Scientist: The target is a DUF4145 domain-containing protein from Staphylococcaceae, with this sequence: MDNEKPMPETLFEYPSEIDKISKEFNNIITQSSNAEDLGYDHLAGIGYRKAIEFLVKDYLIEFKNEDRDSISSKLLSQCIKSIDDERIQNLAKAASWIGNDETHYIRKHIDKDIQDLKSFLHTLTSLVSFEIQISKAEDFINNN

The starting design is a 76-residue minibinder: SSASASAATRAELLEAMIDLPSRILDAFANGSGFEAIDELLDEFSKAVNRYEAIMDDDDDDDDDDDDADKKKKKSS

How does it sit?

Colleague: Two binder helices lie against a helical face of the target. On the first, Met17 touches the target's Trp97, Pro21 its Phe120, and Ile24 and Leu25 its Thr123. On the second, Phe44 rests among the target's Asn90, Leu91, Ala94 and Phe120, while Val48, Tyr51, Glu52 and Met55 gather around Trp97. All the structures and binding effects here come from computation rather than measurement.

Scientist: What happens with Glu15Pro and Phe28His together, on the first helix?

Colleague: Predicted affinity is about the same, so the starting design stays. Position 15 has no steady target contact either way, and His28 loses only a glancing touch on the target's Leu127. Binder Met17 gains contact with the target's Ala94, while Ile18 and Ile24 lose theirs with its Arg107 and Thr123.

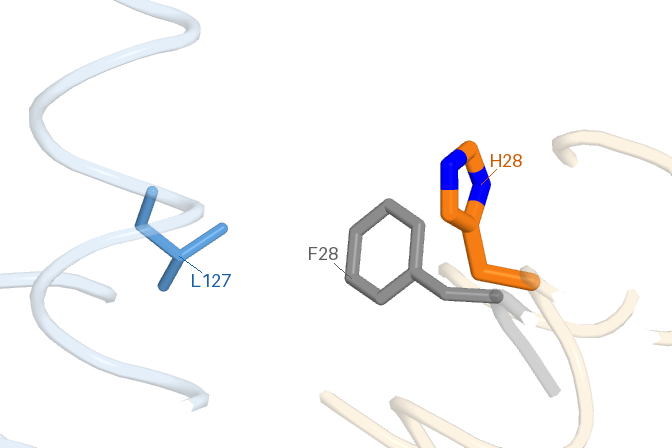
Phe28His beside the target's Leu127, with the old side chain in gray, the new one in orange and target residues in blue. Throughout, dashed lines are the polar contacts of just the one model drawn; the text follows the consensus of the predictions, so the two can differ.

Scientist: And Phe44Tyr, on the second helix?

Colleague: That variant is expected to be a weaker binder and is dropped. It has no reliable modelled placement, so its contacts are unknown. Phenylalanine sits in a largely nonpolar patch, where an added hydroxyl may lack room or a hydrogen-bonding partner.

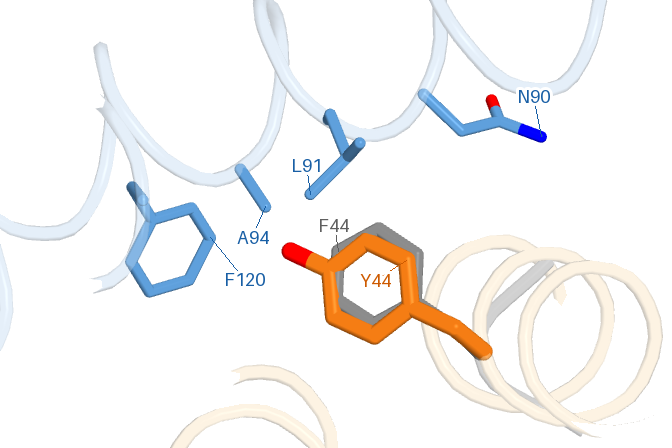
Phe44Tyr laid onto the earlier design's pose, with the target's Asn90, Leu91, Ala94 and Phe120.

Scientist: How does Met17Tyr fare?

Colleague: Predicted affinity is lower, so methionine stays. Again the binder's position is uncertain. A rigid ring may not fit where the flexible methionine lies against the target's Trp97.

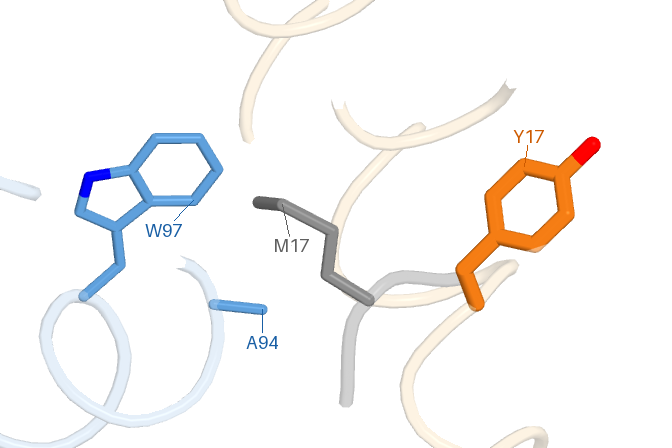
Met17Tyr with the target's Ala94 and Trp97.

Scientist: What about Leu25Tyr?

Colleague: Predicted affinity is much higher, making this the best design so far. Leucine touches the target's Ser119, His122 and Thr123, and tyrosine keeps His122 and Thr123. Binder Ser22 loses its hydrogen bond to the target's Ser119, and binder Asp59 comes near the like-charged target Glu102. A broad ring with a polar tip may suit this polar surface, but the contacts don't explain so large a gain.

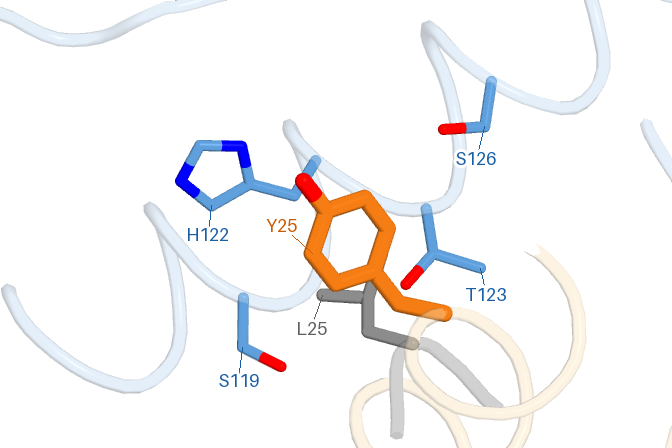
Leu25Tyr with the target's Ser119, His122, Thr123 and Ser126.

Scientist: With Tyr25 in place, what does Met17Leu do?

Colleague: It is expected to give a weaker binder and isn't kept. In the best design so far, methionine reaches the target's Ala94 and Trp97, whereas leucine reaches only Trp97. Since tyrosine also fares poorly, the site seems to prefer a slender, unbranched chain.

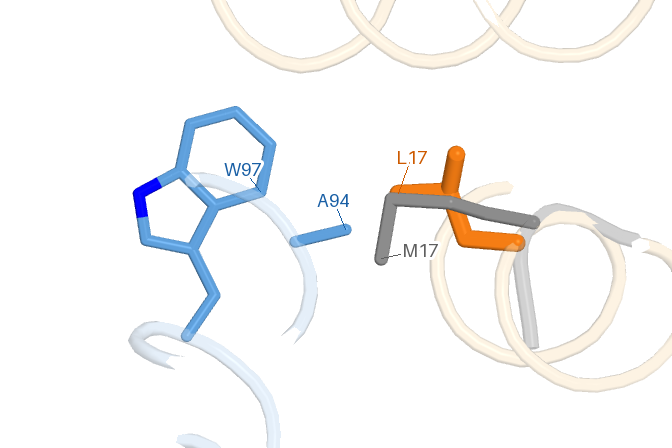
Met17Leu with the target's Ala94 and Trp97.

Scientist: And Ile18Leu combined with Leu41Phe, one on each helix?

Colleague: This variant is expected to be a stronger binder, and both mutations carry forward. Leu18 keeps isoleucine's contacts with the target's Ile98, Arg107, Asp116 and Phe120. Phe41 keeps the target's Arg87 and Leu127 and adds Leu91. Elsewhere, binder Phe28 slips off the target's Ser126 and Leu127, and Asp59 moves away from its Glu102. The larger ring may fill nonpolar space, and leucine generally suits helices, but neither mutation can be credited alone.

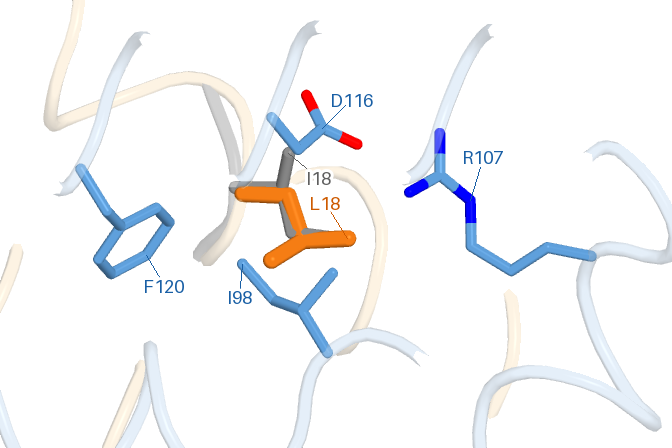
Ile18Leu with the target's Ile98, Arg107, Asp116 and Phe120.

Scientist: What does Pro21Ser do to that design?

Colleague: Predicted affinity is higher, so this becomes the best design so far. Serine keeps the contact with the target's Phe120 and the backbone hydrogen bond to its Thr123. It gives up Leu91 but adds a side-chain hydrogen bond to Thr123. Binder Met17 and Phe28 now reach the target's Phe120 and Leu127 respectively, though Leu18 leaves its Ile98 and Glu15 nears its like-charged Asp116. The new bond probably helps, as may removing a proline from a helix.

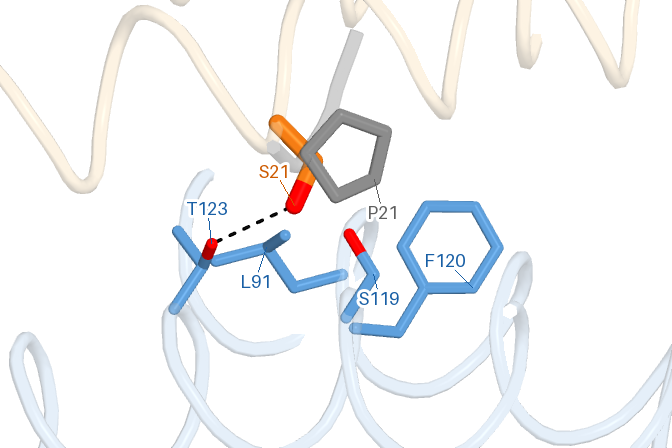
Pro21Ser with the target's Leu91, Ser119, Phe120 and Thr123.

Scientist: How about Asp58Ala, on the second helix?

Colleague: There is little change in predicted affinity, and Asp58 stays. Neither side chain makes steady contact with the target.

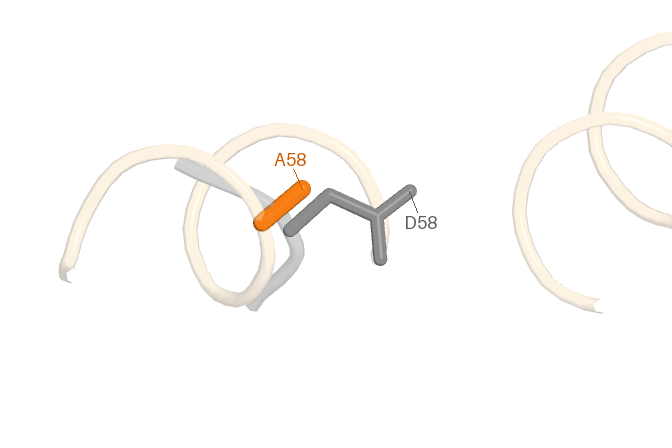
Asp58Ala, with no target residue close enough to be drawn.

Scientist: And Ile24Asn?

Colleague: A weaker binder is expected, so isoleucine remains. It rests against the target's Thr123, which asparagine hardly grazes. Threonine offers a methyl group as well as a hydroxyl, and losing nonpolar contact with it may be the cost.

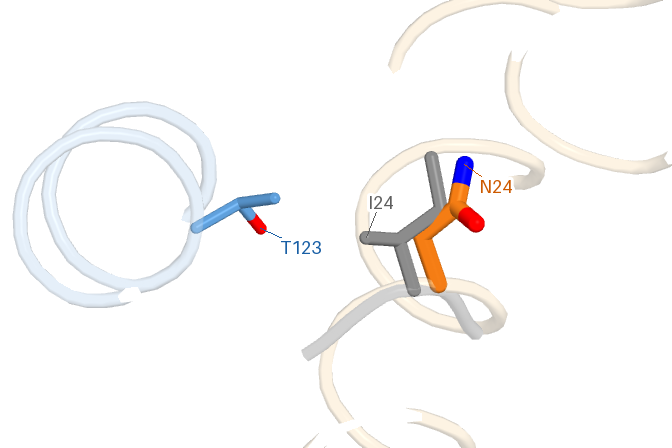
Ile24Asn with the target's Thr123.

Scientist: What comes of Val48Ile?

Colleague: Predicted affinity is roughly level, and valine is retained. Isoleucine keeps the target's Asn90 and Trp97 and adds Lys93. Binder Leu14 gains contact with the target's Thr103 and Glu15 a salt bridge to its Arg107, while Ser45 loses its hydrogen bond to Asn90. The extra carbon seems to fit without a net benefit.

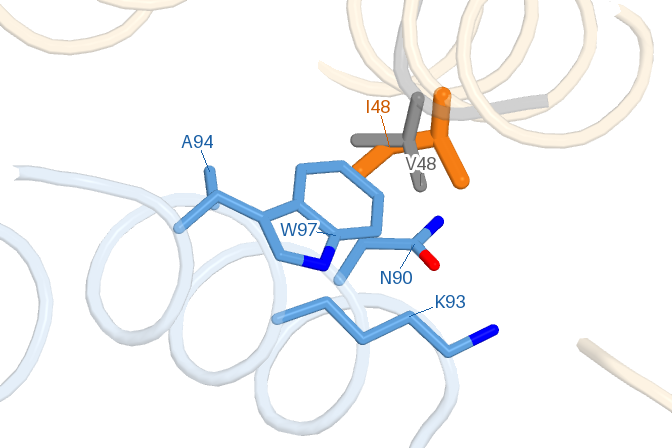
Val48Ile with the target's Asn90, Lys93, Ala94 and Trp97.

Scientist: Back on the first helix, Ser22Gln?

Colleague: Expected binding is much the same, so serine stays. Both residues only brush the target's Ser119 and Thr123, and the longer chain finds no firm partner.

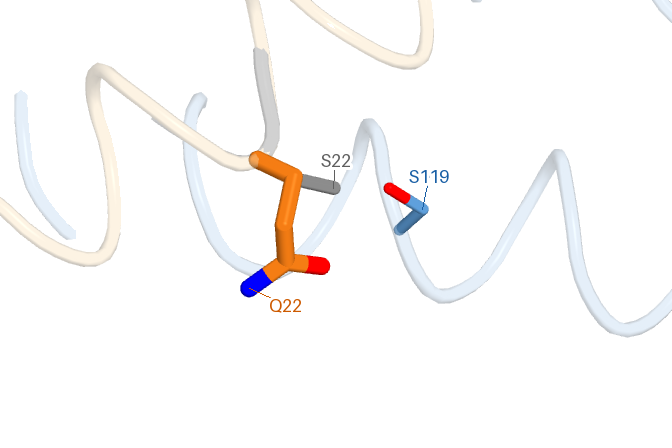
Ser22Gln with the target's Ser119.

Scientist: And Asp62Glu?

Colleague: It leaves predicted affinity about where it is and isn't adopted. The charge is preserved, and this loop position has no lasting contact with the target either way.

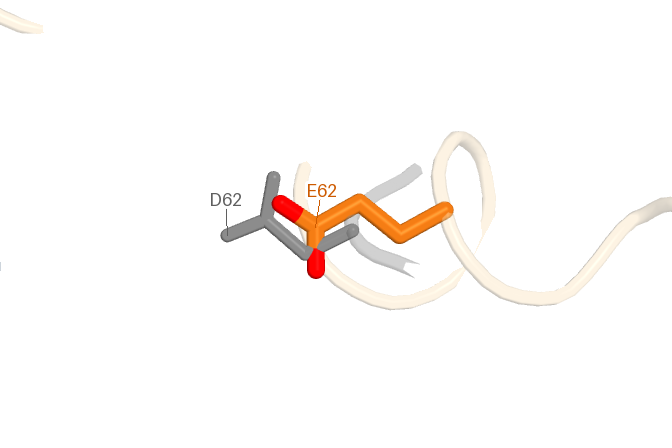
Asp62Glu, with no target residue near enough to be shown.

Scientist: What about Glu15Gln together with Ser45His?

Colleague: The variant is expected to bind about equally well, and neither mutation is kept. Gln15 trades a salt bridge with the target's Lys112 for a hydrogen bond and removes the like-charge pairing with its Asp116. His45 preserves the hydrogen bond to the target's Asn90 and lies against its Glu86, Arg87 and Asn90. Binder Leu14 also reaches the target's Trp97. More contacts need not mean higher predicted affinity.

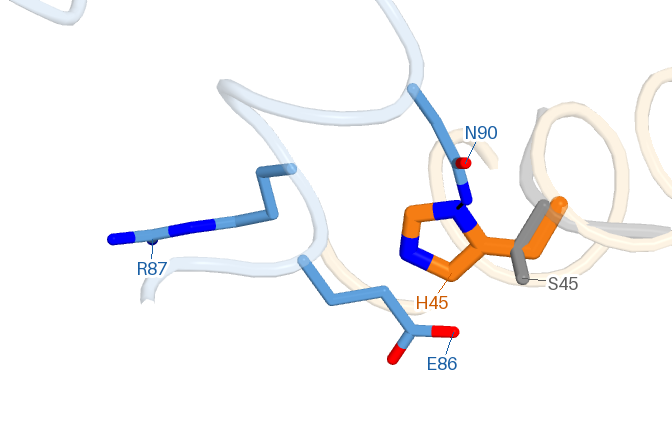
Ser45His with the target's Glu86, Arg87 and Asn90.

Scientist: How does Phe28Asn compare?

Colleague: Predicted affinity is similar, so phenylalanine stays. Asparagine exchanges packing against the target's Leu127 and Phe130 for a hydrogen bond to its Ser126. Binder Tyr25 and Leu14 gain contact with the target's Ser126 and Trp97 respectively, while Phe41 loses its Leu91 and Ser45 the bond to its Asn90. These changes may offset one another.

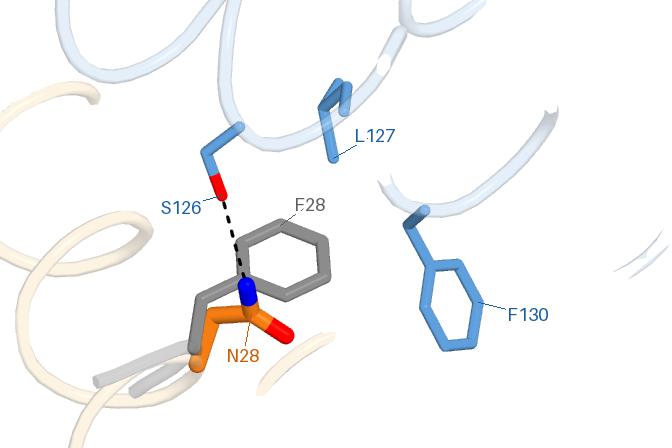
Phe28Asn with the target's Ser126, Leu127 and Phe130.

Scientist: And Ser22Thr?

Colleague: No real shift in binding is predicted, and it isn't carried forward. Threonine turns a faint touch on the target's Ser119 into a hydrogen bond. Binder Arg10 gains a salt bridge to the target's Glu102, and Ala11 and Leu14 meet its Arg107 and Trp97. The contacts don't explain why this brings no gain.

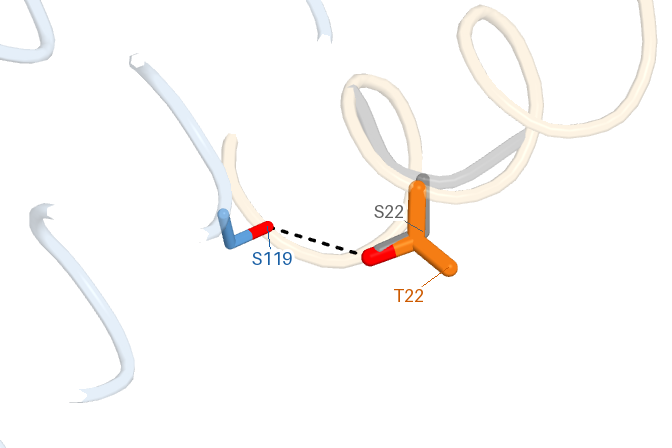
Ser22Thr with the target's Ser119.

Scientist: What does Phe34His do, on the second helix?

Colleague: Predicted affinity holds about steady, and Phe34 remains. Histidine loses contact with the target's Phe130, as does binder Phe28. Binder Tyr25 and Phe41 also come off the target's Thr123 and Leu91. This suggests that covering Phe130 matters little.

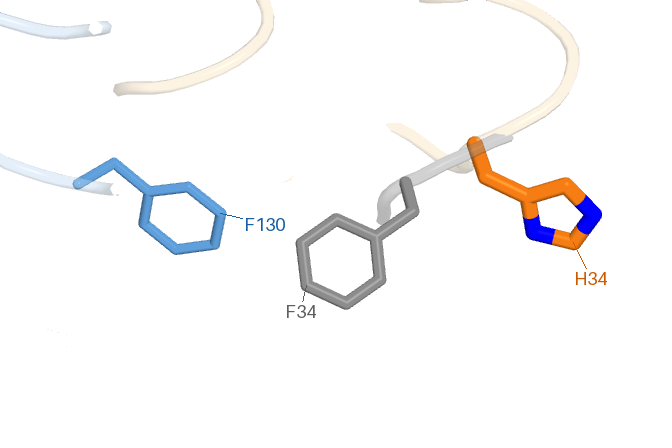
Phe34His with the target's Phe130.

Scientist: And the charge reversal Glu15Lys?

Colleague: It is expected to be neither a stronger nor a weaker binder, so glutamate stays. Lysine has no steady target partner, losing both the attraction to Lys112 and the repulsion from Asp116. Those may roughly cancel, which also fits the glutamine variant.

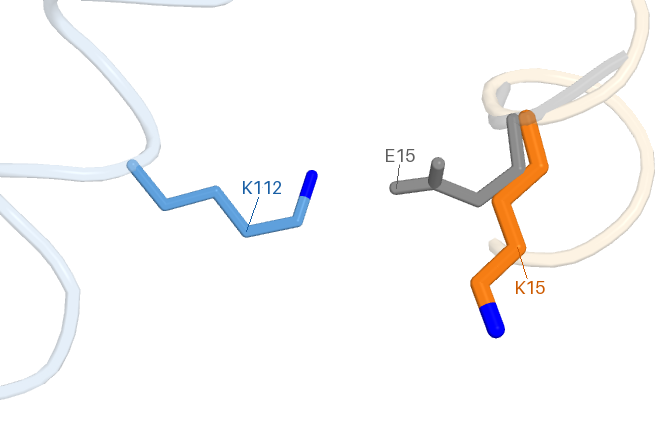
Glu15Lys with the target's Lys112.

Scientist: What about Phe44Arg?

Colleague: Predicted affinity is far lower, and the variant is set aside. No dependable binding arrangement emerges. Putting a charge where phenylalanine meets the target's Leu91, Ala94 and Phe120 is probably costly. Together with tyrosine, this suggests the site disfavors polar groups.

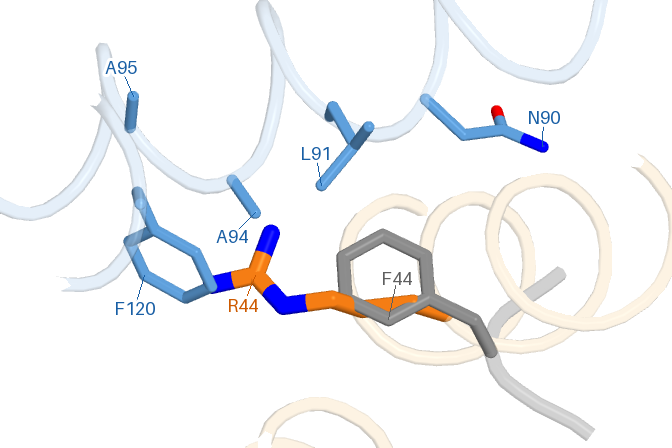
Phe44Arg laid onto the earlier design's pose, with the target's Asn90, Leu91, Ala94, Ala95 and Phe120.

Scientist: And Ser22Ala?

Colleague: Predicted affinity is essentially unchanged, and serine stays. Alanine just skims the target's Thr123 and loses the faint touch on its Ser119. As with glutamine and threonine, the side chain here seems to matter little.

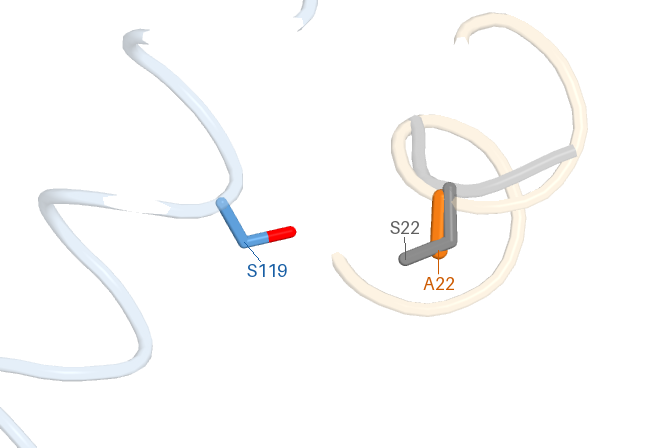
Ser22Ala with the target's Ser119.

Scientist: Which design is best overall?

Colleague: The one carrying Ile18Leu, Pro21Ser, Leu25Tyr and Leu41Phe. It is expected to be a much stronger binder than the start, and its interface is predicted with confidence. Its sequence is: SSASASAATRAELLEAMLDLSSRIYDAFANGSGFEAIDELFDEFSKAVNRYEAIMDDDDDDDDDDDDADKKKKKSS

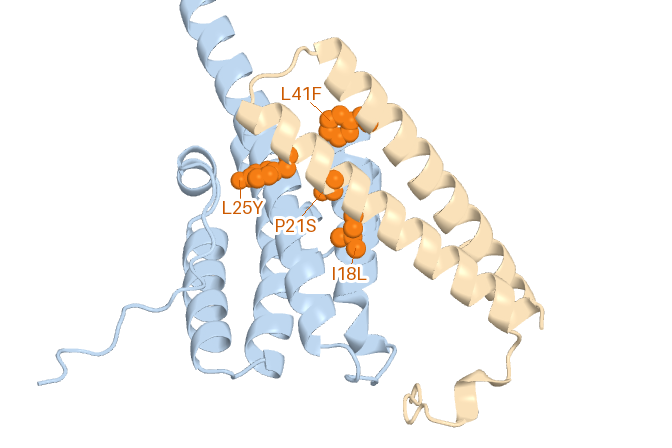
The whole final complex, with the target in pale blue, the binder in pale orange and the side chains that differ from the start as orange spheres.

Scientist: So what does this target want from a binder?

Colleague: The predictions favor a nonpolar core, with phenylalanine at binder position 44 against the target's Leu91, Ala94 and Phe120, and flexible methionine at 17 against its Trp97 and Phe120. Around the target's Thr123, they favor a small hydrogen-bonding serine at 21, nonpolar isoleucine at 24, and tyrosine at 25, which also meets His122 and brings the largest predicted gain. Leu18 and Phe41 are favored as a pair. Binder Tyr51, Glu52 and Met55 also cover the target's Trp97, but no variant tests them.

Binder positions 15, 22, 28, 34, 45, 48, 58 and 62 tolerate the substitutions tried, with no clear predicted benefit. The predictions argue against a hydroxyl or especially a positive charge at 44, an aromatic or branched side chain at 17, and a polar amide at 24.